The target was a PIN domain nuclease from Candidatus Paceibacterota, possibly one domain of a longer protein. Its site combined helical surface with two loops, one polar and one largely hydrophobic.

Target sequence: MKSYLLDTHAFLWWATNDDRMNVKTRRLLIDGQNVIYLSLCSAWEISLKQEKLKDFVVGISIKKLFSESQFKILPIELNHIAGLNKLPKIHKDPFDRLLASQAMSEELVLITNDKKLAEYPIETIIC

Starting nanobody: QVQLQESGGGLVQAGGSLRLSCAASGNSSAINSVGWYRQAPGKEREFVAAIISRIGADYADSVKGRFTISRDNAKNTVYLQMNSLKPEDTAVYYCASKLSRYWGQGTQVTVSS

Numbering runs sequentially along each chain, without an antibody scheme. None of these binders was made or tested, and every structure and binding effect was computed.

On the target, Trp14, Ala15 and Thr16 led into the polar loop, Asn17 to Arg20. The other loop included Phe56 to Ser61, followed by helical Lys64, Leu65 and Glu68. The starting nanobody served as the initial working design.

## Design 1: R54V

The binder's Arg54, in CDR2, lay against the target's Trp14 and Ala15, hydrogen bonding to both backbones and to Asn17. R54V was predicted to be severely damaging. No reliable pose emerged, perhaps because valine's short side chain cannot donate hydrogen bonds.

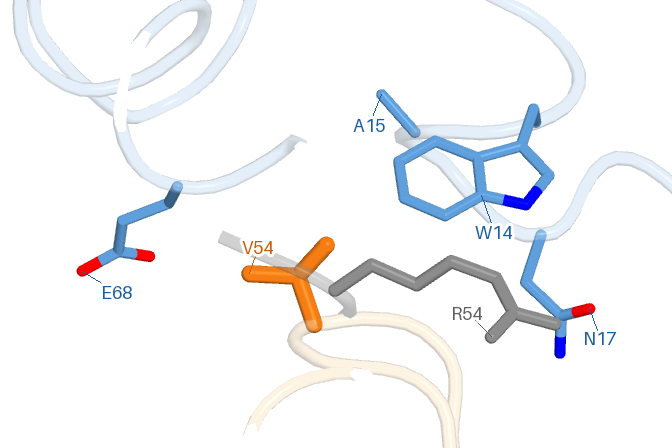
R54V near the target's Trp14, Ala15 and Asn17, with the old side chain gray, the new one orange and target residues blue. These views use one predicted model apiece and draw its polar contacts as dashes; the text follows the consensus of the predictions, so the two can differ.

## Design 2: L99Q

L99Q replaced a CDR3 leucine that rested on the target's Leu12, Thr16 and Val57. The change was predicted to be tolerated, but offered no gain and was not kept. Glutamine found no lasting contact and the binder shifted, so a different pose may have compensated.

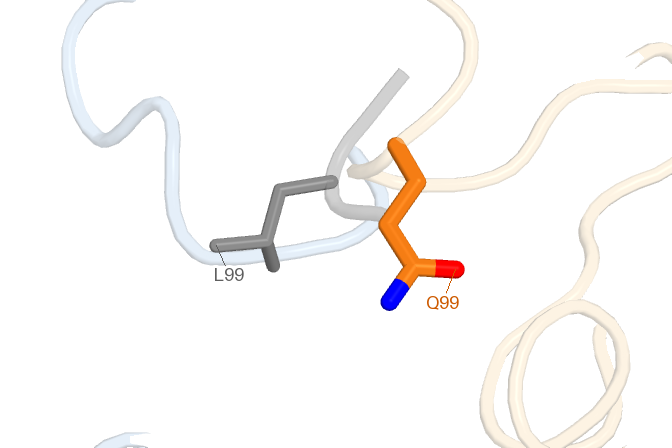
L99Q, with the old binder superimposed on the new pose.

## Design 3: N32F

In CDR1, Asn32 hydrogen bonded to the backbone of the target's Asn17. With N32F, the modelled interaction got much weaker. The binder had no dependable placement, leaving the cause uncertain, though phenylalanine offers no polar group to this polar loop.

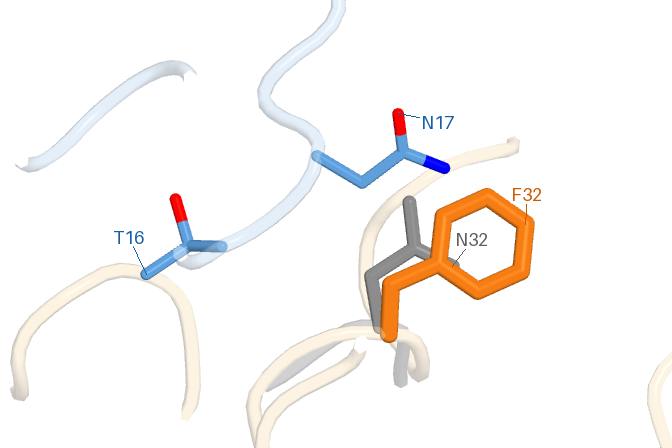
N32F beside the target's Thr16 and Asn17.

## Design 4: S53V

S53V changed a CDR2 serine that only grazed the target's Ala15, Thr16 and Asn17. It came out far ahead in the prediction and became the working design. Valine settled against Thr16 and Asn17, while the binder's Ala50, Ile52 and Leu99 gained contacts with the target's Ile60, Ala15 and Phe56, respectively. The branched side chain probably filled spare room and seated its neighbours better.

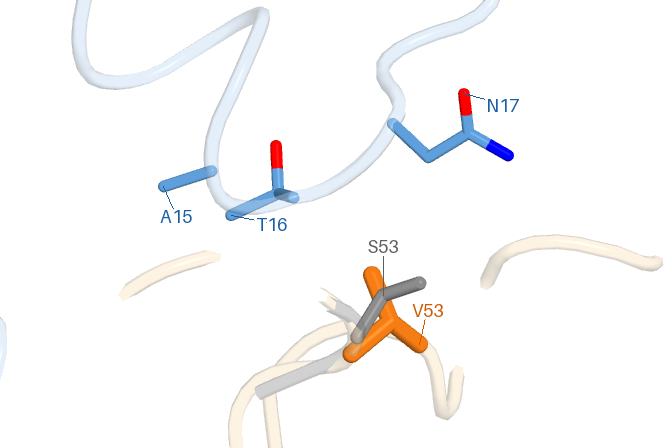
S53V with the target's Ala15, Thr16 and Asn17.

## Design 5: N32L, L99M and S100M

The binder's Asn32 now bonded to the target's Thr16 backbone, Leu99 touched Leu12, Thr16 and Phe56 through Val58, and Ser100 bonded to the Val57 backbone. Together, N32L, L99M and S100M were predicted to weaken binding. Leu32 met the target's Asn17, Met99 reached Trp13, and Met100 touched Leu53 and Val58. All three positions lost hydrogen bonds, which the added packing may not have repaid.

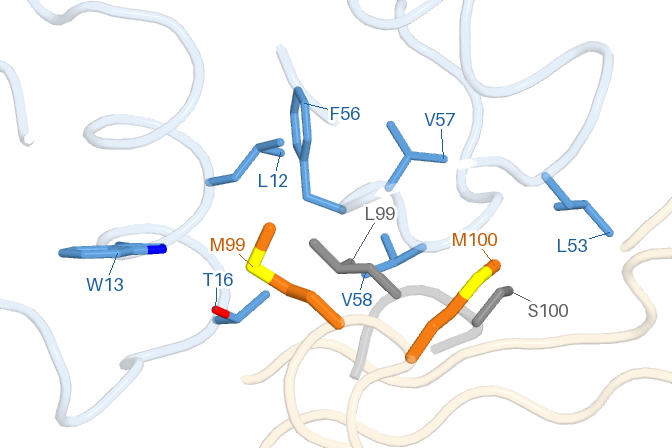
L99M and S100M among the target's Leu12, Trp13, Leu53, Phe56 and Val58.

## Design 6: S33L, R54K and S100A

This design combined S33L, at a serine touching the target's Thr16, R54K, at the arginine bonded to Trp14 and Ala15, and S100A, at the serine bonded to Val57. It fell behind in the prediction. Leu33 still touched Thr16, and Ala100 only brushed the target. Lys54 preserved the charge and packing but lost the Trp14 backbone bond, a plausible cost that could not be separated from the other changes.

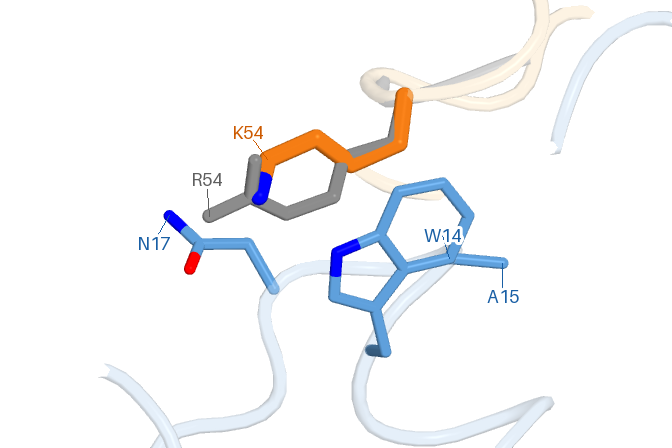
R54K near the target's Trp14, Ala15 and Asn17.

## Design 7: R54Y

R54Y put a ring in place of the arginine that gripped the target's Trp14 and Ala15. It was predicted to diminish binding sharply. Tyrosine lay against both residues and Asn17, and kept the main-chain bond to Ala15. The bond to Trp14's backbone vanished, however, suggesting that packing could not replace it.

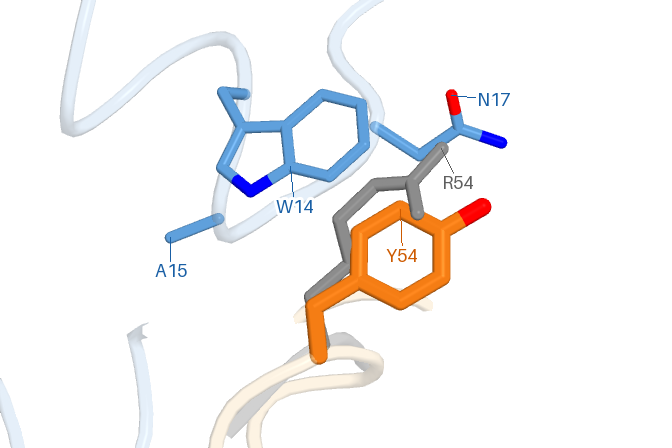
R54Y against the target's Trp14, Ala15 and Asn17.

## Design 8: D58R

Asp58, in CDR2, touched the target's Ile60 and Lys64 and hydrogen bonded to Ser61 through both its backbone and side chain. The modelled interaction became far weaker with D58R. No convincing pose was found. Arginine probably could not accept those bonds, and it would bring positive charge close to Lys64.

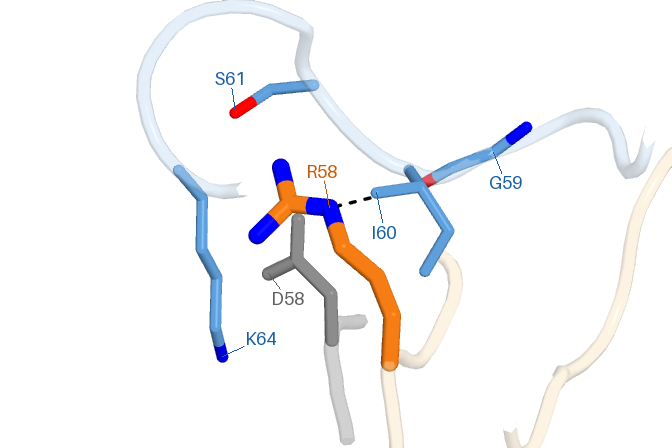
D58R beside the target's Ile60, Ser61 and Lys64.

## Design 9: S29T, I52L and R54T

The binder's Ser29 skimmed the target's Asp19, Ile52 contacted Ala15, Thr16 and Ile60, and Arg54 held Trp14 and Ala15. Combining S29T, I52L and R54T was predicted to be highly damaging. Thr29 stayed peripheral, Leu52 traded Ala15 and Thr16 for Val58, and Thr54 bonded to Ala15 but not Trp14. Either loss along the helix could have contributed.

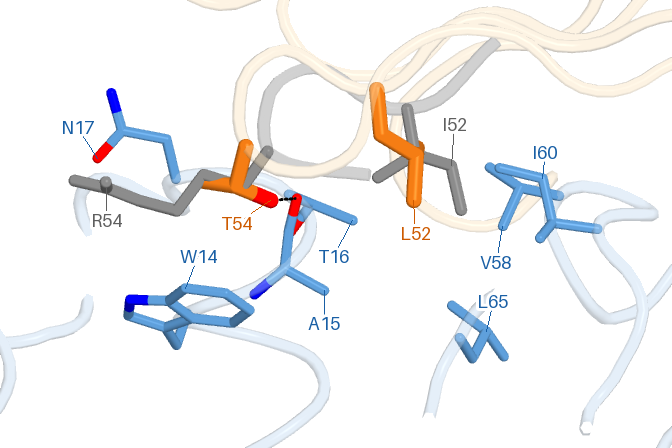
I52L and R54T with the target's Trp14, Ala15, Thr16, Val58 and Ile60.

## Design 10: S33H

S33H enlarged the CDR1 serine resting on the target's Thr16. This design came out level in the prediction and was not adopted. Histidine kept that contact and added packing and a backbone hydrogen bond at Val58. Meanwhile the binder's Leu99 lost Thr16, so gain and loss may have cancelled.

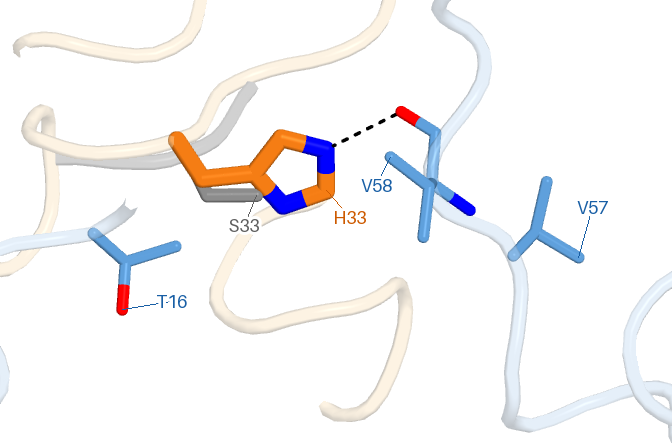
S33H near the target's Thr16, Val57 and Val58.

## Design 11: S100G

Ser100, in CDR3, leaned on the target's Val57 and bonded to its backbone. S100G was predicted to strengthen binding, and joined S53V in the working design. Glycine made only glancing contact with the target's Lys54 and Val57, but the binder's framework Tyr37 now reached Val57. Since alanine's design had gained that contact too, glycine's backbone freedom may have mattered.

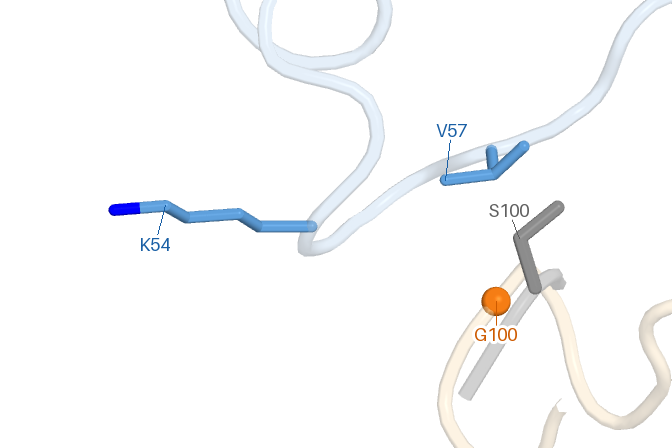
S100G near the target's Lys54 and Val57.

## Design 12: N32L, I55R and L99W

The binder's Asn32 bonded to the target's Thr16 and Asn17 backbones, Ile55 lay against Ala15, Ile60, Leu65 and Glu68, and Leu99 touched Leu12, Thr16, Val57 and Val58. With N32L, I55R and L99W, the design finished far behind in the prediction. It had no trustworthy pose. Lost hydrogen bonds, a charge on a mostly hydrophobic patch and crowding by tryptophan were all possible causes.

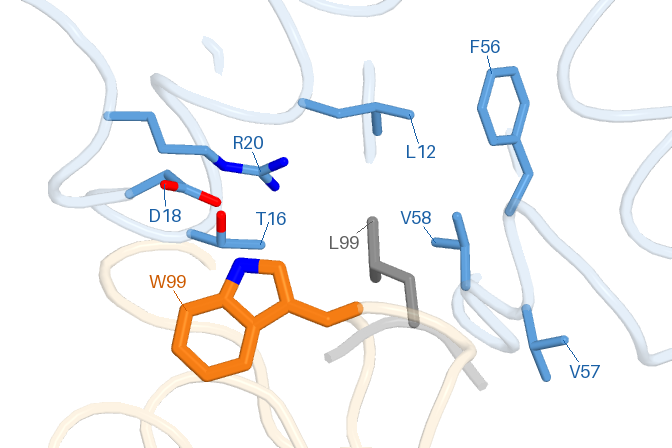
L99W superimposed on the earlier design's pose, near the target's Leu12, Thr16, Phe56, Val57 and Val58.

## Design 13: R101N

Arg101, in CDR3, sat near the target's Arg20, placing two positive charges together. R101N was predicted to weaken binding greatly. Asparagine scarcely reached the target's Asp55, and the binder's Ala57 gained a bond to Lys64. Removing a like charge would ordinarily help, and these contacts did not explain the result.

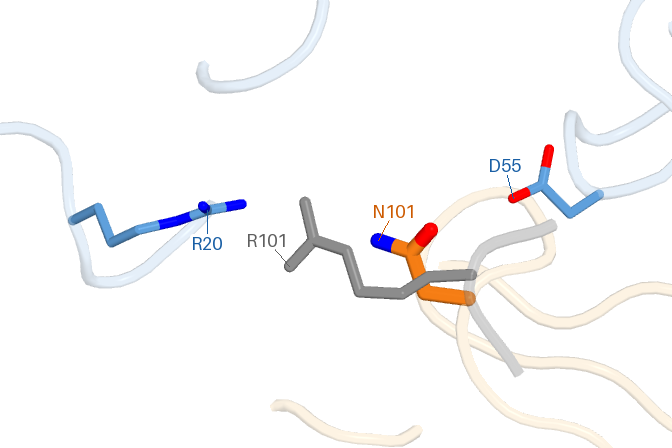
R101N with the target's Arg20 and Asp55.

## Design 14: L99I

L99I rearranged the leucine that touched the target's Leu12, Thr16, Val57 and Val58. The modelled interaction got weaker. Isoleucine kept the main-chain bond to Val57 and picked up Phe56, but no longer packed against Leu12 or Val57. Its earlier branch point may have suited this pose less well, though glutamine had shed more contacts without penalty in a shifted pose.

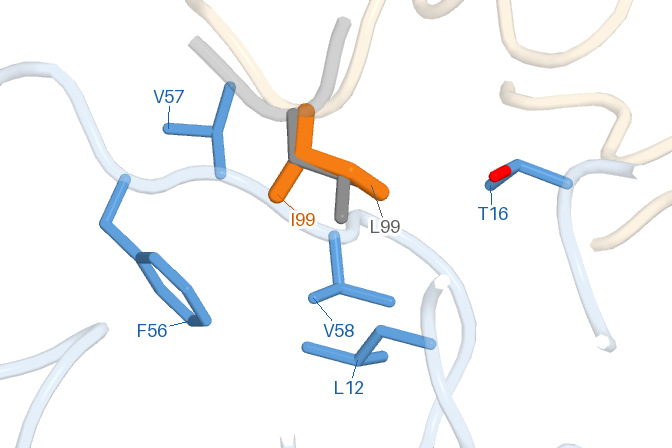
L99I among the target's Leu12, Thr16, Phe56, Val57 and Val58.

## Design 15: R54H

R54H replaced the arginine that bonded to the target's Trp14, Ala15 and Asn17. Predicted binding was essentially unchanged, and arginine stayed. Histidine preserved the bonds to both the Trp14 and Ala15 backbones, while packing against Asn17. It was the only replacement seen to keep the Trp14 bond, suggesting that a well-placed donor mattered more than charge.

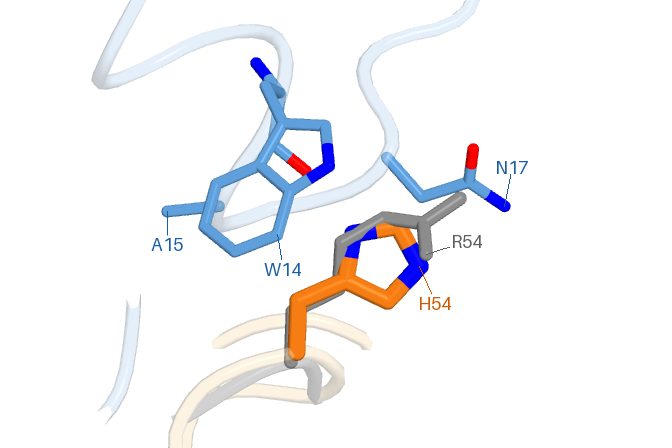
R54H beside the target's Trp14, Ala15 and Asn17.

## Design 16: N32H, S33G and I52F

The binder's Asn32 bonded to the target's Thr16 and Asn17 backbones, Ser33 touched Thr16, and Ile52 met Ala15, Thr16 and Ile60. N32H, S33G and I52F were jointly predicted to boost binding, and all entered the working design. His32 bonded to and packed against Asn17, Gly33 hardly touched Thr16, and Phe52 extended its reach to Val58 and Leu65. The binder's Asn27 and Lys98 also engaged the target's Asp19. Glycine may have made room for a ring bridging helices and loop, but no change was tried alone.

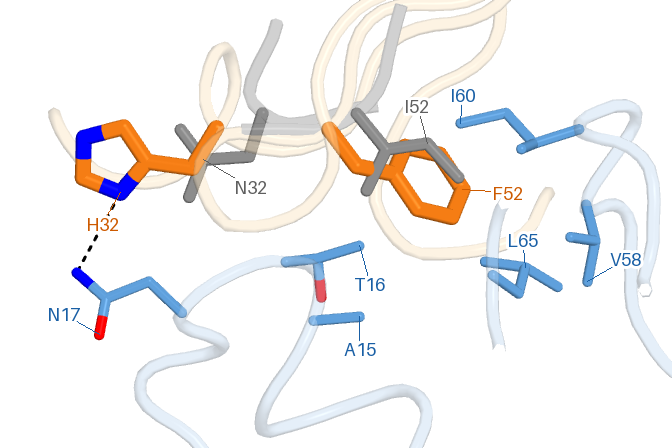
I52F and N32H with the target's Ala15, Thr16, Asn17, Val58, Ile60 and Leu65.

## Design 17: H32Y

H32Y altered the histidine that touched and hydrogen bonded to the target's Asn17. It was predicted to be tolerated, without benefit, so histidine remained. Tyrosine kept only the packing, while the binder's Ser29 gained a bond to Asp19, perhaps compensating. In this background, neither a large ring nor loss of the Asn17 bond appeared prohibitive.

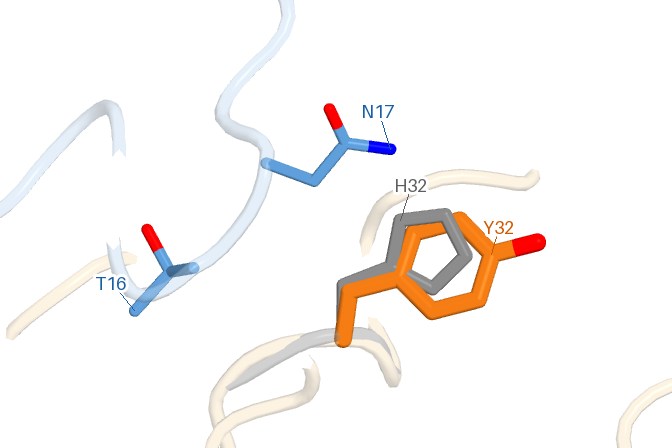
H32Y near the target's Thr16 and Asn17.

## Design 18: A57F

Ala57, in CDR2, made only marginal contact with the target's Lys64. A57F came out neither ahead nor behind in the prediction and was set aside. Phenylalanine remained just as marginal, and the binder's Asn27 lost its Asp19 bond. The added bulk apparently found little surface to cover.

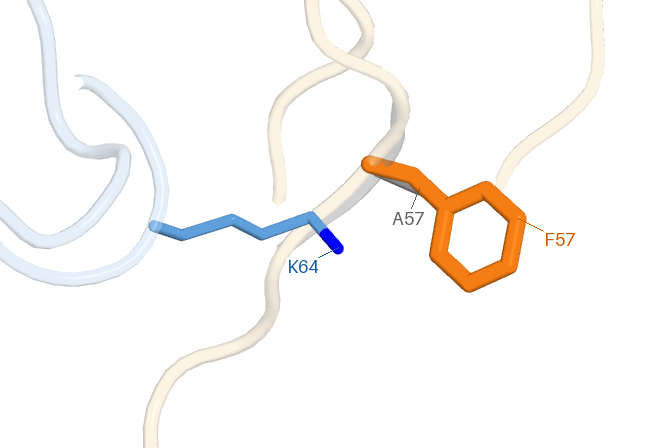
A57F beside the target's Lys64.

## What the predictions favored

The best was design 16, carrying N32H, S33G, I52F, S53V and S100G. It was predicted to bind far more strongly than the starting nanobody, with a confidently modelled interface.

Final nanobody: QVQLQESGGGLVQAGGSLRLSCAASGNSSAIHGVGWYRQAPGKEREFVAAIFVRIGADYADSVKGRFTISRDNAKNTVYLQMNSLKPEDTAVYYCASKLGRYWGQGTQVTVSS

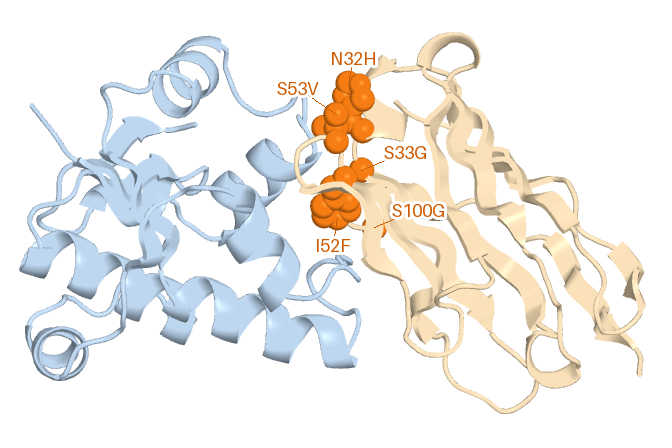
The whole final complex, with the target pale blue, the binder pale orange and side chains that differ from the start shown as orange spheres.

The predictions favored a hydrophobic CDR2 core: Val53 against the target's Thr16 and Asn17, with Phe52 and Ile55 covering Ala15, Ile60 and Leu65. Beside it, binder position 54 did best with arginine or histidine bonding to the target's Trp14 backbone, and position 58 with aspartate bonding to Ser61.

Along the target's polar loop, histidine or tyrosine suited binder position 32 in the final background, while Lys98 formed a salt bridge with Asp19. In CDR3, the models favored leucine over isoleucine at 99, glycine over serine at 100 and, for unclear reasons, arginine over asparagine at 101.

The changes to avoid, by these predictions, were those that gave up the Trp14 bond, reversed the charge near the target's Lys64, or put phenylalanine at binder position 32 in the starting background. Extra contacts alone did not ensure stronger predicted binding, particularly when they came at the expense of hydrogen bonds.